Engineer: The target is an SCP domain-containing protein from Alphaproteobacteria. Its site combines an exposed strand edge with nearby helices and loops rich in aromatic residues.

Target sequence: MKICTLIFALLAVSPSAYASDMAGELLAVHNAERSQVGAPALSWNDDLARDAQTWADHLATRGTFEHSTTGDGENLWMGSGGAFTPTQMAQAWADEKAKFKYGAFPDLSTDGNWANVGHYTQMIWNTTTDVGCAKATGRGWDILVCRYRAPGNVYGQKPY

Starting minibinder, 63 residues: MWAMKEALINREQYRESKKDALKEYREDLRKGGGRGSRRRALRKYRKALRFLRREYRKFLKSQ

Here is the predicted structure of the unmutated complex.
Amino acid sequence: MKICTLIFALLAVSPSAYASDMAGELLAVHNAERSQVGAPALSWNDDLARDAQTWADHLATRGTFEHSTTGDGENLWMGSGGAFTPTQMAQAWADEKAKFKYGAFPDLSTDGNWANVGHYTQMIWNTTTDVGCAKATGRGWDILVCRYRAPGNVYGQKPY
Amino acid sequence: MWAMKEALINREQYRESKKDALKEYREDLRKGGGRGSRRRALRKYRKALRFLRREYRKFLKSQ
């Protein structure tokens, strides 16, 4: 009877691998898309996340949907409360890639309207290094705010 | 519709975009050699500025 030798180091990895949080989910969606285009992985930025939380709370409290006056890049998502995971919310932005064509902003969409791909292009923008996001719930809605530094979607620049 | 998204350019993106449009215009002038080339460069630059003003106006109206 051969006894399998288990190393305790293998068990120590399990808690980290199962610790799913919103930051981990959102980074995974972003960095999966970035790897497909050869863009460096984003780092999570707690200052951006804190600013995002302030704005998300504002929108949830008021029941409004509008961009902030930040200088950072900003992606917004709003939908039925409790119906979507953070992964699904960011995937809705990433799915815009079906209309994406490579070029210089704003010539980034097969339909001639950059706004239809602008969330995706911000996610993969190679000179963006940092992301921070927050979610808020109010008035029956969930709202996701992501902030990006440096901002993407700048005229004449290519996303990668 | 159960989810909403809207892509806009903010003040910082607008400012950086104007710098890039001007840089492109200056580069076009350096490469060109005649009145036709300069006229095309200016037309392209004016078109870029019209686009940027239009997009930034959408942002301001959304505030």
């Amino acid at each position: 009877m051969k006894i399998c030798t288990l190393i305790f180091a293998l068990l120590a990895v399990s808690p980290s691998a199962y610790a799913s949080d919103m930051a981990g989910e959102l980074l995974a969606v972003h960095n999966a898309e970035r790897s497909q285009v050869g863009a460096p992985a984003l780092s999570w930025n707690d200052d951006l996340a804190r600013d995002a939380q302030t704005w998300a709370d504002h929108l949830a409290t008021r029941g409004t949907f509008e961009h902030s006056t930040t200088g950072d890049g900003e992606n917004l998502w709003m939908g039925s409360g409790g119906a979507f995971t953070p992964t699904q919310m960011a995937q809705a932005w990433a799915d815009e890639k079906a209309k994406f064509k490579y070029g210089a902003f704003p010539d980034l969409s097969t339909d001639g309207n950059w706004a239809n791909v602008g969330h995706y292009t911000q996610m993969i923008w190679n000179t963006t290094t940092d992301v921070g996001c927050a979610k808020a719930t109010g008035r029956g809605w969930d709202i996701l705010v992501c902030r990006y530094r440096a901002p993407g979607n700048v005229y004449g620049q290519k996303p990668y | 519709m159960w989810a909403m998204k809207e892509a806009l350019i903010n003040r910082e993106q607008y400012r950086e975009s104007k710098k890039d449009a001007l840089k492109e215009y200056r580069e076009d002038l350096r490469k060109g050699g005649g009145r036709g080339s300069r006229r095309r460069a200016l037309r392209k630059y004016r078109k870029a500025l019209r686009f940027l003003r239009r997009e930034y106006r959408k942002f301001l109206k959304s505030q």

How do they meet?

Analyst: These structures and outcomes are model predictions, so experiments might show something different. The binder's opening strand pairs with target M78 and S80, and the following loop runs past target H67 and W114. Its two helices flank target Y155. Each mutant is compared with the reference, the best design so far.

Engineer: What does L8->F/E24->D do to the binder?

Analyst: Predicted binding is far weaker. Loop residue 8 still rests against target H67, and residue 24 in the first helix remains marginal near target Y155. The contacts don't explain the loss, and neither mutation is kept.

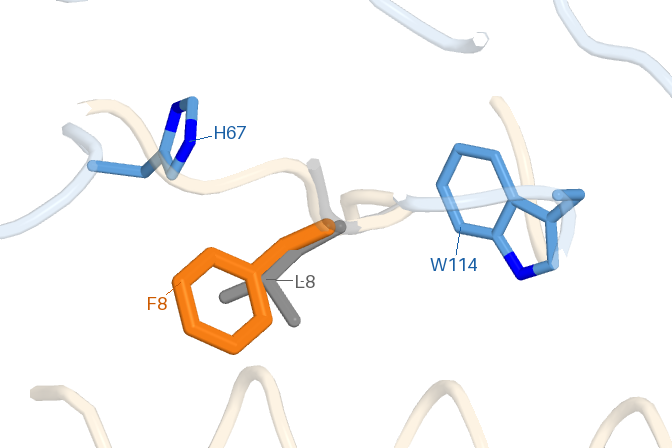
L8->F beside target H67 and W114, with the old side chain gray, the new one orange and target residues blue. These views use one predicted model apiece and draw its polar contacts as dashes; the text follows the consensus of the predictions, so the two can differ.

Engineer: And A48->T?

Analyst: The modelled interaction is about the same. In the second helix, threonine keeps alanine's contact with target Y155 and adds a hydrogen bond to it. Binder D20 and E24 also engage that tyrosine, but binder F51 loses target F105, so the changes may cancel. Alanine stays.

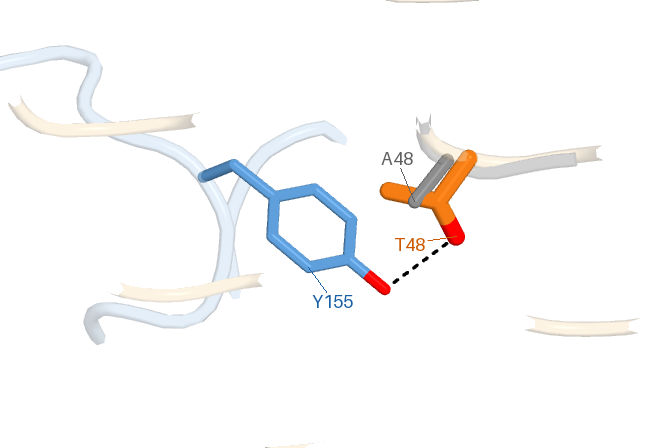
A48->T beside target Y155.

Engineer: What about M4->P/L8->M?

Analyst: This mutant outperforms the start in silico and becomes the reference. Strand residue 4 trades target F65 and backbone pairing with target M78 for contact with target H119; proline has no amide hydrogen to donate. Binder M1 replaces W2 in pairing with target S80 and meets target W141, suggesting that the strand shifts register. Binder M8 keeps leucine's contact with target H67. Neither mutation can be credited alone.

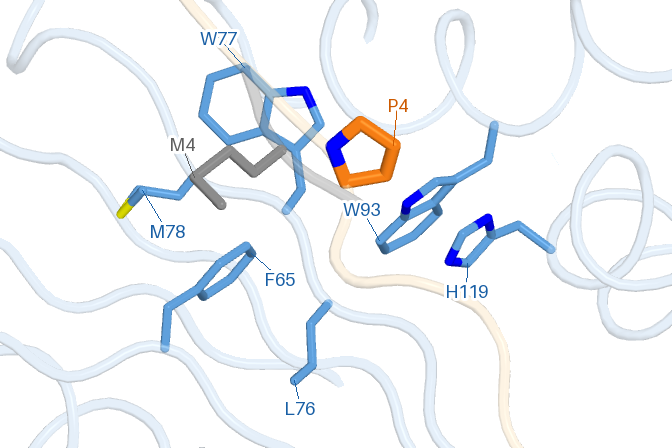
M4->P among target F65, M78, W93 and H119.

Engineer: How does F59->V/S62->R fare?

Analyst: It is expected to reduce affinity sharply and is dropped. In the reference's second helix, F59 lies against target H67 and S68, while S62 just grazes target E66. The mutant cannot be placed reliably, so lost aromatic packing is only a possible cause.

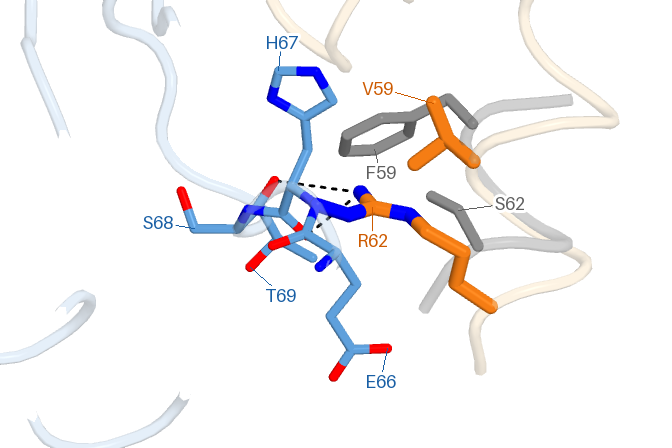
F59->V/S62->R near target E66, H67, S68 and T69.

Engineer: What happens with E55->V?

Analyst: The modelled interaction gets much weaker. Binder E55, in the second helix, both leans on target W114 and hydrogen-bonds to it. Valine's side chain cannot make that bond, a plausible cause, though the mutant's position is uncertain.

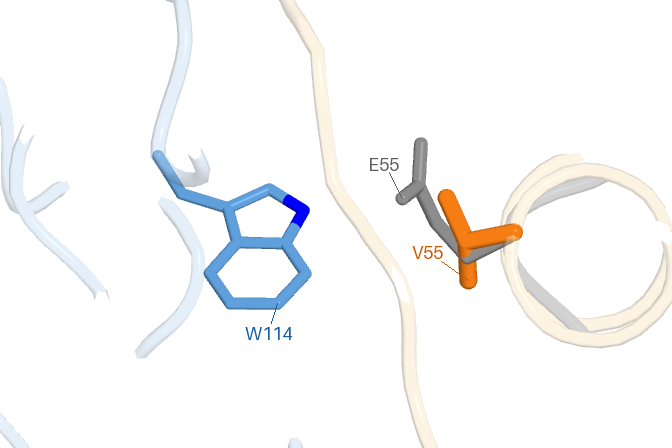
E55->V laid onto the earlier design's pose, beside target W114.

Engineer: And F51->Y?

Analyst: It underperforms badly in silico, with no dependable placement. Binder F51 reaches from the second helix into a cluster of target F105, P106 and W114. An added hydroxyl may be hard to fit or bury in that nonpolar patch.

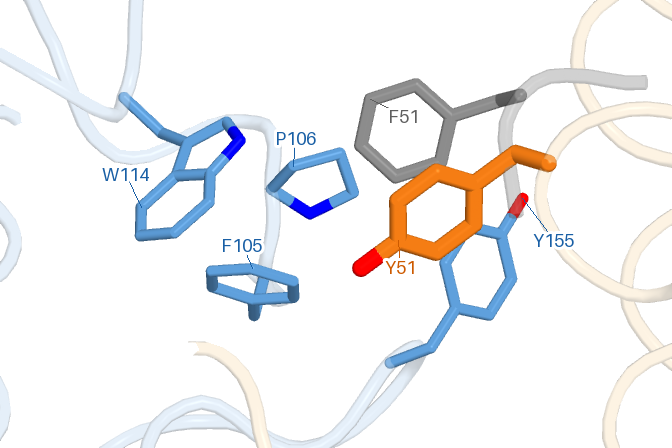
F51->Y among target F105, P106, W114 and Y155.

Engineer: What does S17->I do?

Analyst: It is predicted to diminish binding greatly. Binder S17, in the first helix, sits against target Y155 and hydrogen-bonds to its backbone. Isoleucine removes the hydroxyl and adds branched bulk, which probably spoils that close approach, although its own contacts are unresolved.

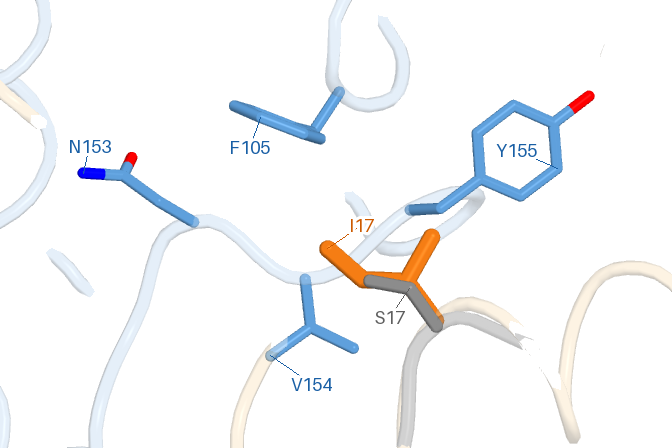
S17->I laid onto the earlier design's pose, near target F105, N153, V154 and Y155.

Engineer: How about N10->H?

Analyst: Predicted binding is weaker, so asparagine stays. From the binder's loop, N10 hydrogen-bonds to the backbone of target T70 and D72 and touches G71. Histidine keeps the T70 bond and meets target E74, but loses the rest. The compact amide seems to match this loop better than a ring.

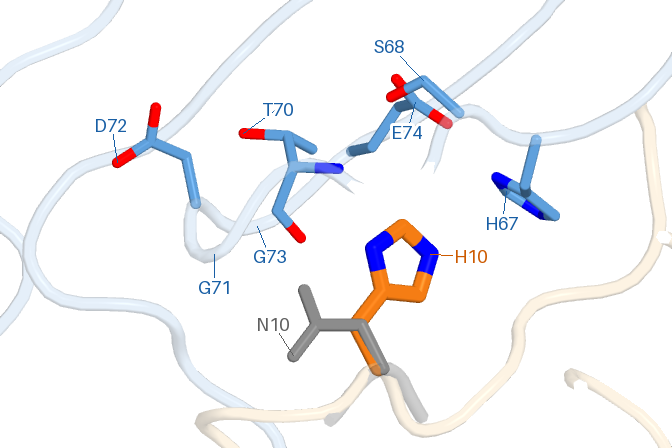
N10->H near target T70, G71, D72 and E74.

Engineer: And S17->Y?

Analyst: This is expected to reduce affinity steeply, and the bound arrangement is unclear. Tyrosine has a hydroxyl, but probably holds it too far out to replace serine's bond to the backbone of target Y155. Together with isoleucine, it suggests there is little room here.

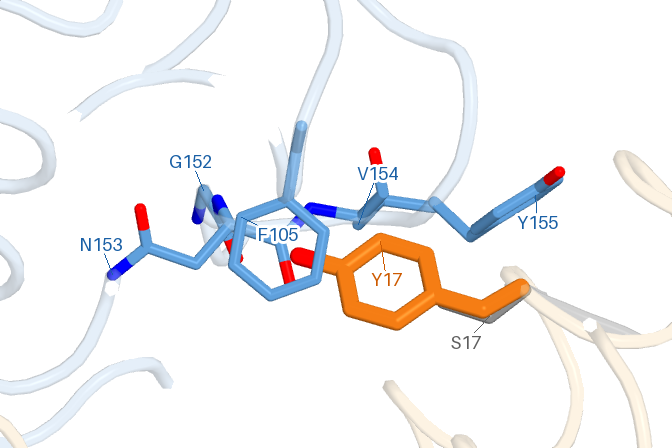
S17->Y laid onto the earlier design's pose, near target F105, G152 and Y155.

Engineer: What comes of K5->R?

Analyst: The modelled interaction gets stronger, and R5 joins the reference. Like lysine, this loop arginine contacts target F65, H67, L76 and H119. What changes is that simple contact with target E66 becomes a salt bridge. Arginine's longer reach and broad charged group likely suit that carboxylate.

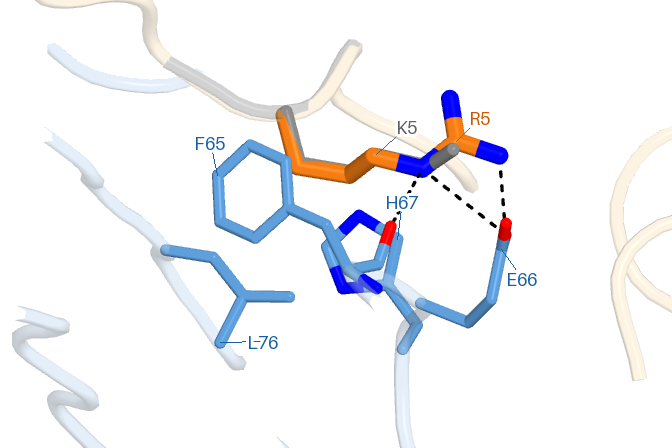
K5->R among target F65, E66, H67 and L76.

Engineer: What about W2->K/A3->S?

Analyst: The mutant underperforms in silico by a wide margin. On the binder's strand, W2 nestles against target W77, F84 and A92, whereas lysine meets only target G79. Residue 3 also loses its backbone pairing with target M78. Losing either the hydrophobic anchor or the pairing could matter, and the two mutations aren't separated.

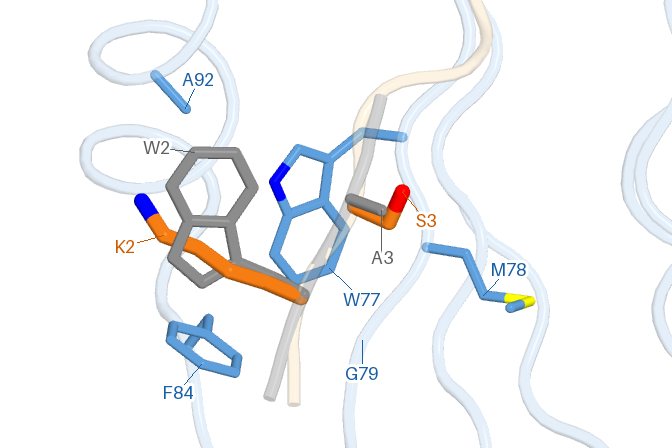
W2->K/A3->S near target W77, M78, G79, F84 and A92.

Engineer: And A3->M/S62->M?

Analyst: Predicted binding is much weaker. Binder M3 keeps the strand pairing with target M78 and adds packing against it, while residue 62 still only brushes target E66. These contacts offer no explanation, and the reference stands.

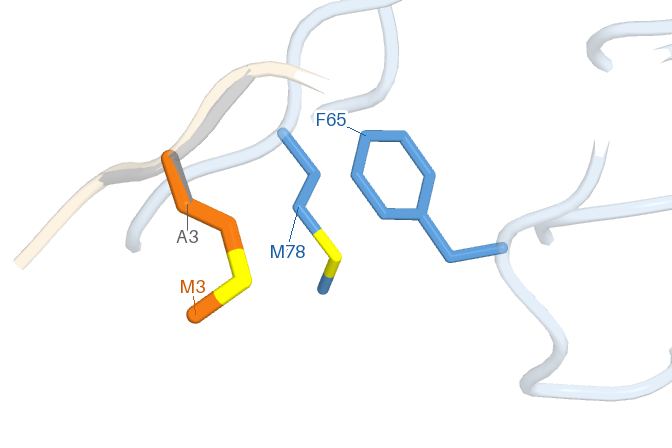
A3->M beside target F65 and M78.

Engineer: How does I9->L compare?

Analyst: It performs about equally in silico. Both side chains reach from the binder's loop to target F105 and W114, so this patch appears to accept either hydrophobic shape. Isoleucine is retained.

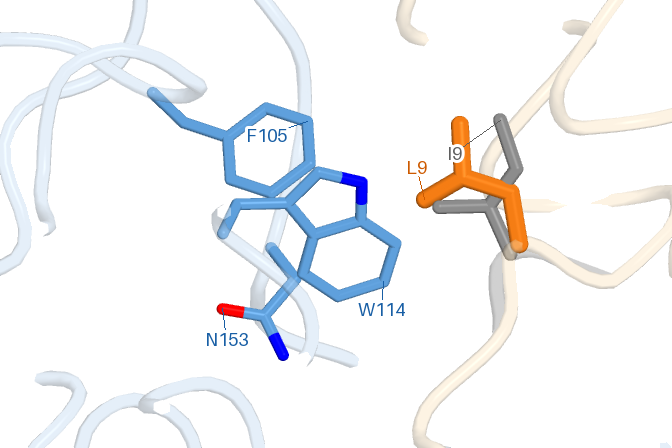
I9->L near target F105, W114 and N153.

Engineer: What does E55->F do?

Analyst: It is predicted to diminish binding severely. A ring might in principle stack on target W114, but no reliable arrangement emerges. As with valine, losing glutamate's hydrogen bond may be the cost.

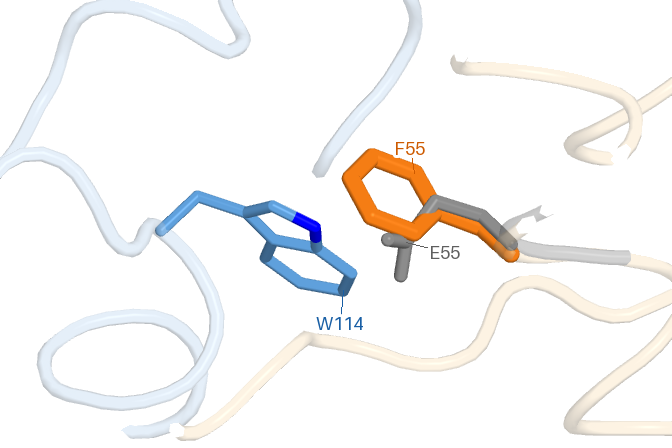
E55->F laid onto the earlier design's pose, beside target W114.

Engineer: And E55->Y?

Analyst: Again the modelled interaction gets far weaker, and the placement is doubtful. Tyrosine can hydrogen-bond, so that ability alone seems insufficient. All three replacements are consistent with a need for glutamate's flexible reach and carboxylate beside target W114.

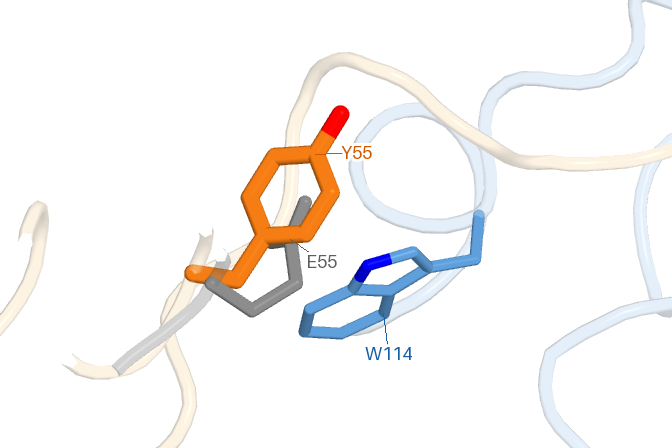
E55->Y laid onto the earlier design's pose, beside target W114.

Engineer: What about F51->I/S62->K?

Analyst: The pair is expected to reduce affinity greatly and is discarded. Isoleucine may cover target P106 and W114 less well than binder F51 does. However, the new contacts are uncertain, and the mutation at 62 could contribute despite serine's faint contact with target E66.

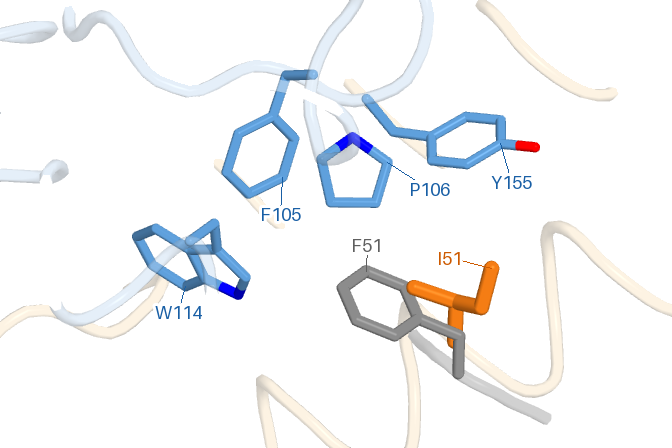
F51->I among target F105, P106, W114 and Y155.

Engineer: How does P4->S fare?

Analyst: It is predicted to boost binding and becomes the reference. Proline's contact with target H119 gives way to a hydrogen bond between serine and target W93. A small polar residue appears to suit this strand position, offering a partner to the neighboring tryptophan.

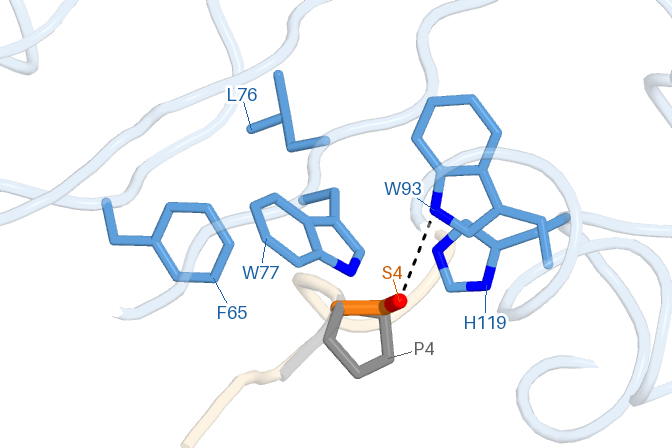
P4->S among target F65, L76, W77, W93 and H119.

Engineer: Which design is best overall?

Analyst: The one carrying M4->S/K5->R/L8->M, with position 4 reached by way of proline. Its predicted binding is far stronger than the start's, and its interface is modelled with confidence.

Final sequence: MWASREAMINREQYRESKKDALKEYREDLRKGGGRGSRRRALRKYRKALRFLRREYRKFLKSQ

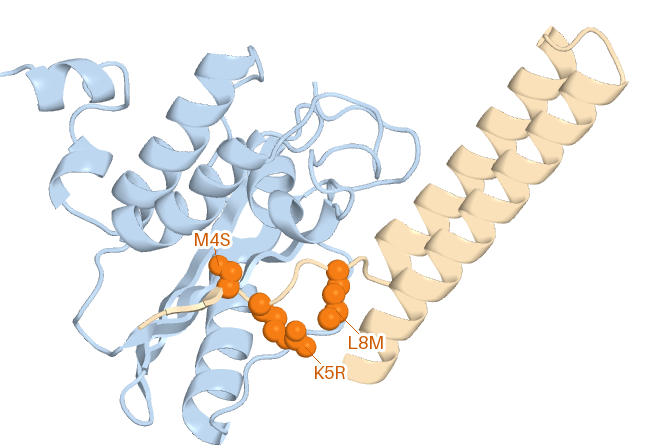
The final complex, with the target pale blue, the binder pale orange and side chains that differ from the start as orange spheres.

Engineer: What does this target want from a binder?

Analyst: The predictions favor an opening strand paired with target M78 and S80, with a small polar residue at 4 for target W93. They also appear to favor tryptophan at 2 and alanine at 3, though those change only in double mutants. In the binder's loop, they favor arginine at 5 for target E66, isoleucine or leucine at 9 for target W114, and asparagine at 10 for the backbone of target T70 and D72.

On the binder's helices, they favor serine at 17 against target Y155, phenylalanine at 51 in the nonpolar cluster, and glutamate at 55 beside target W114. They argue against bulk at 17, histidine at 10, an added hydroxyl at 51, and hydrophobic or aromatic replacements at 55. Even on this aromatic surface, well-placed polar side chains seem worth preserving.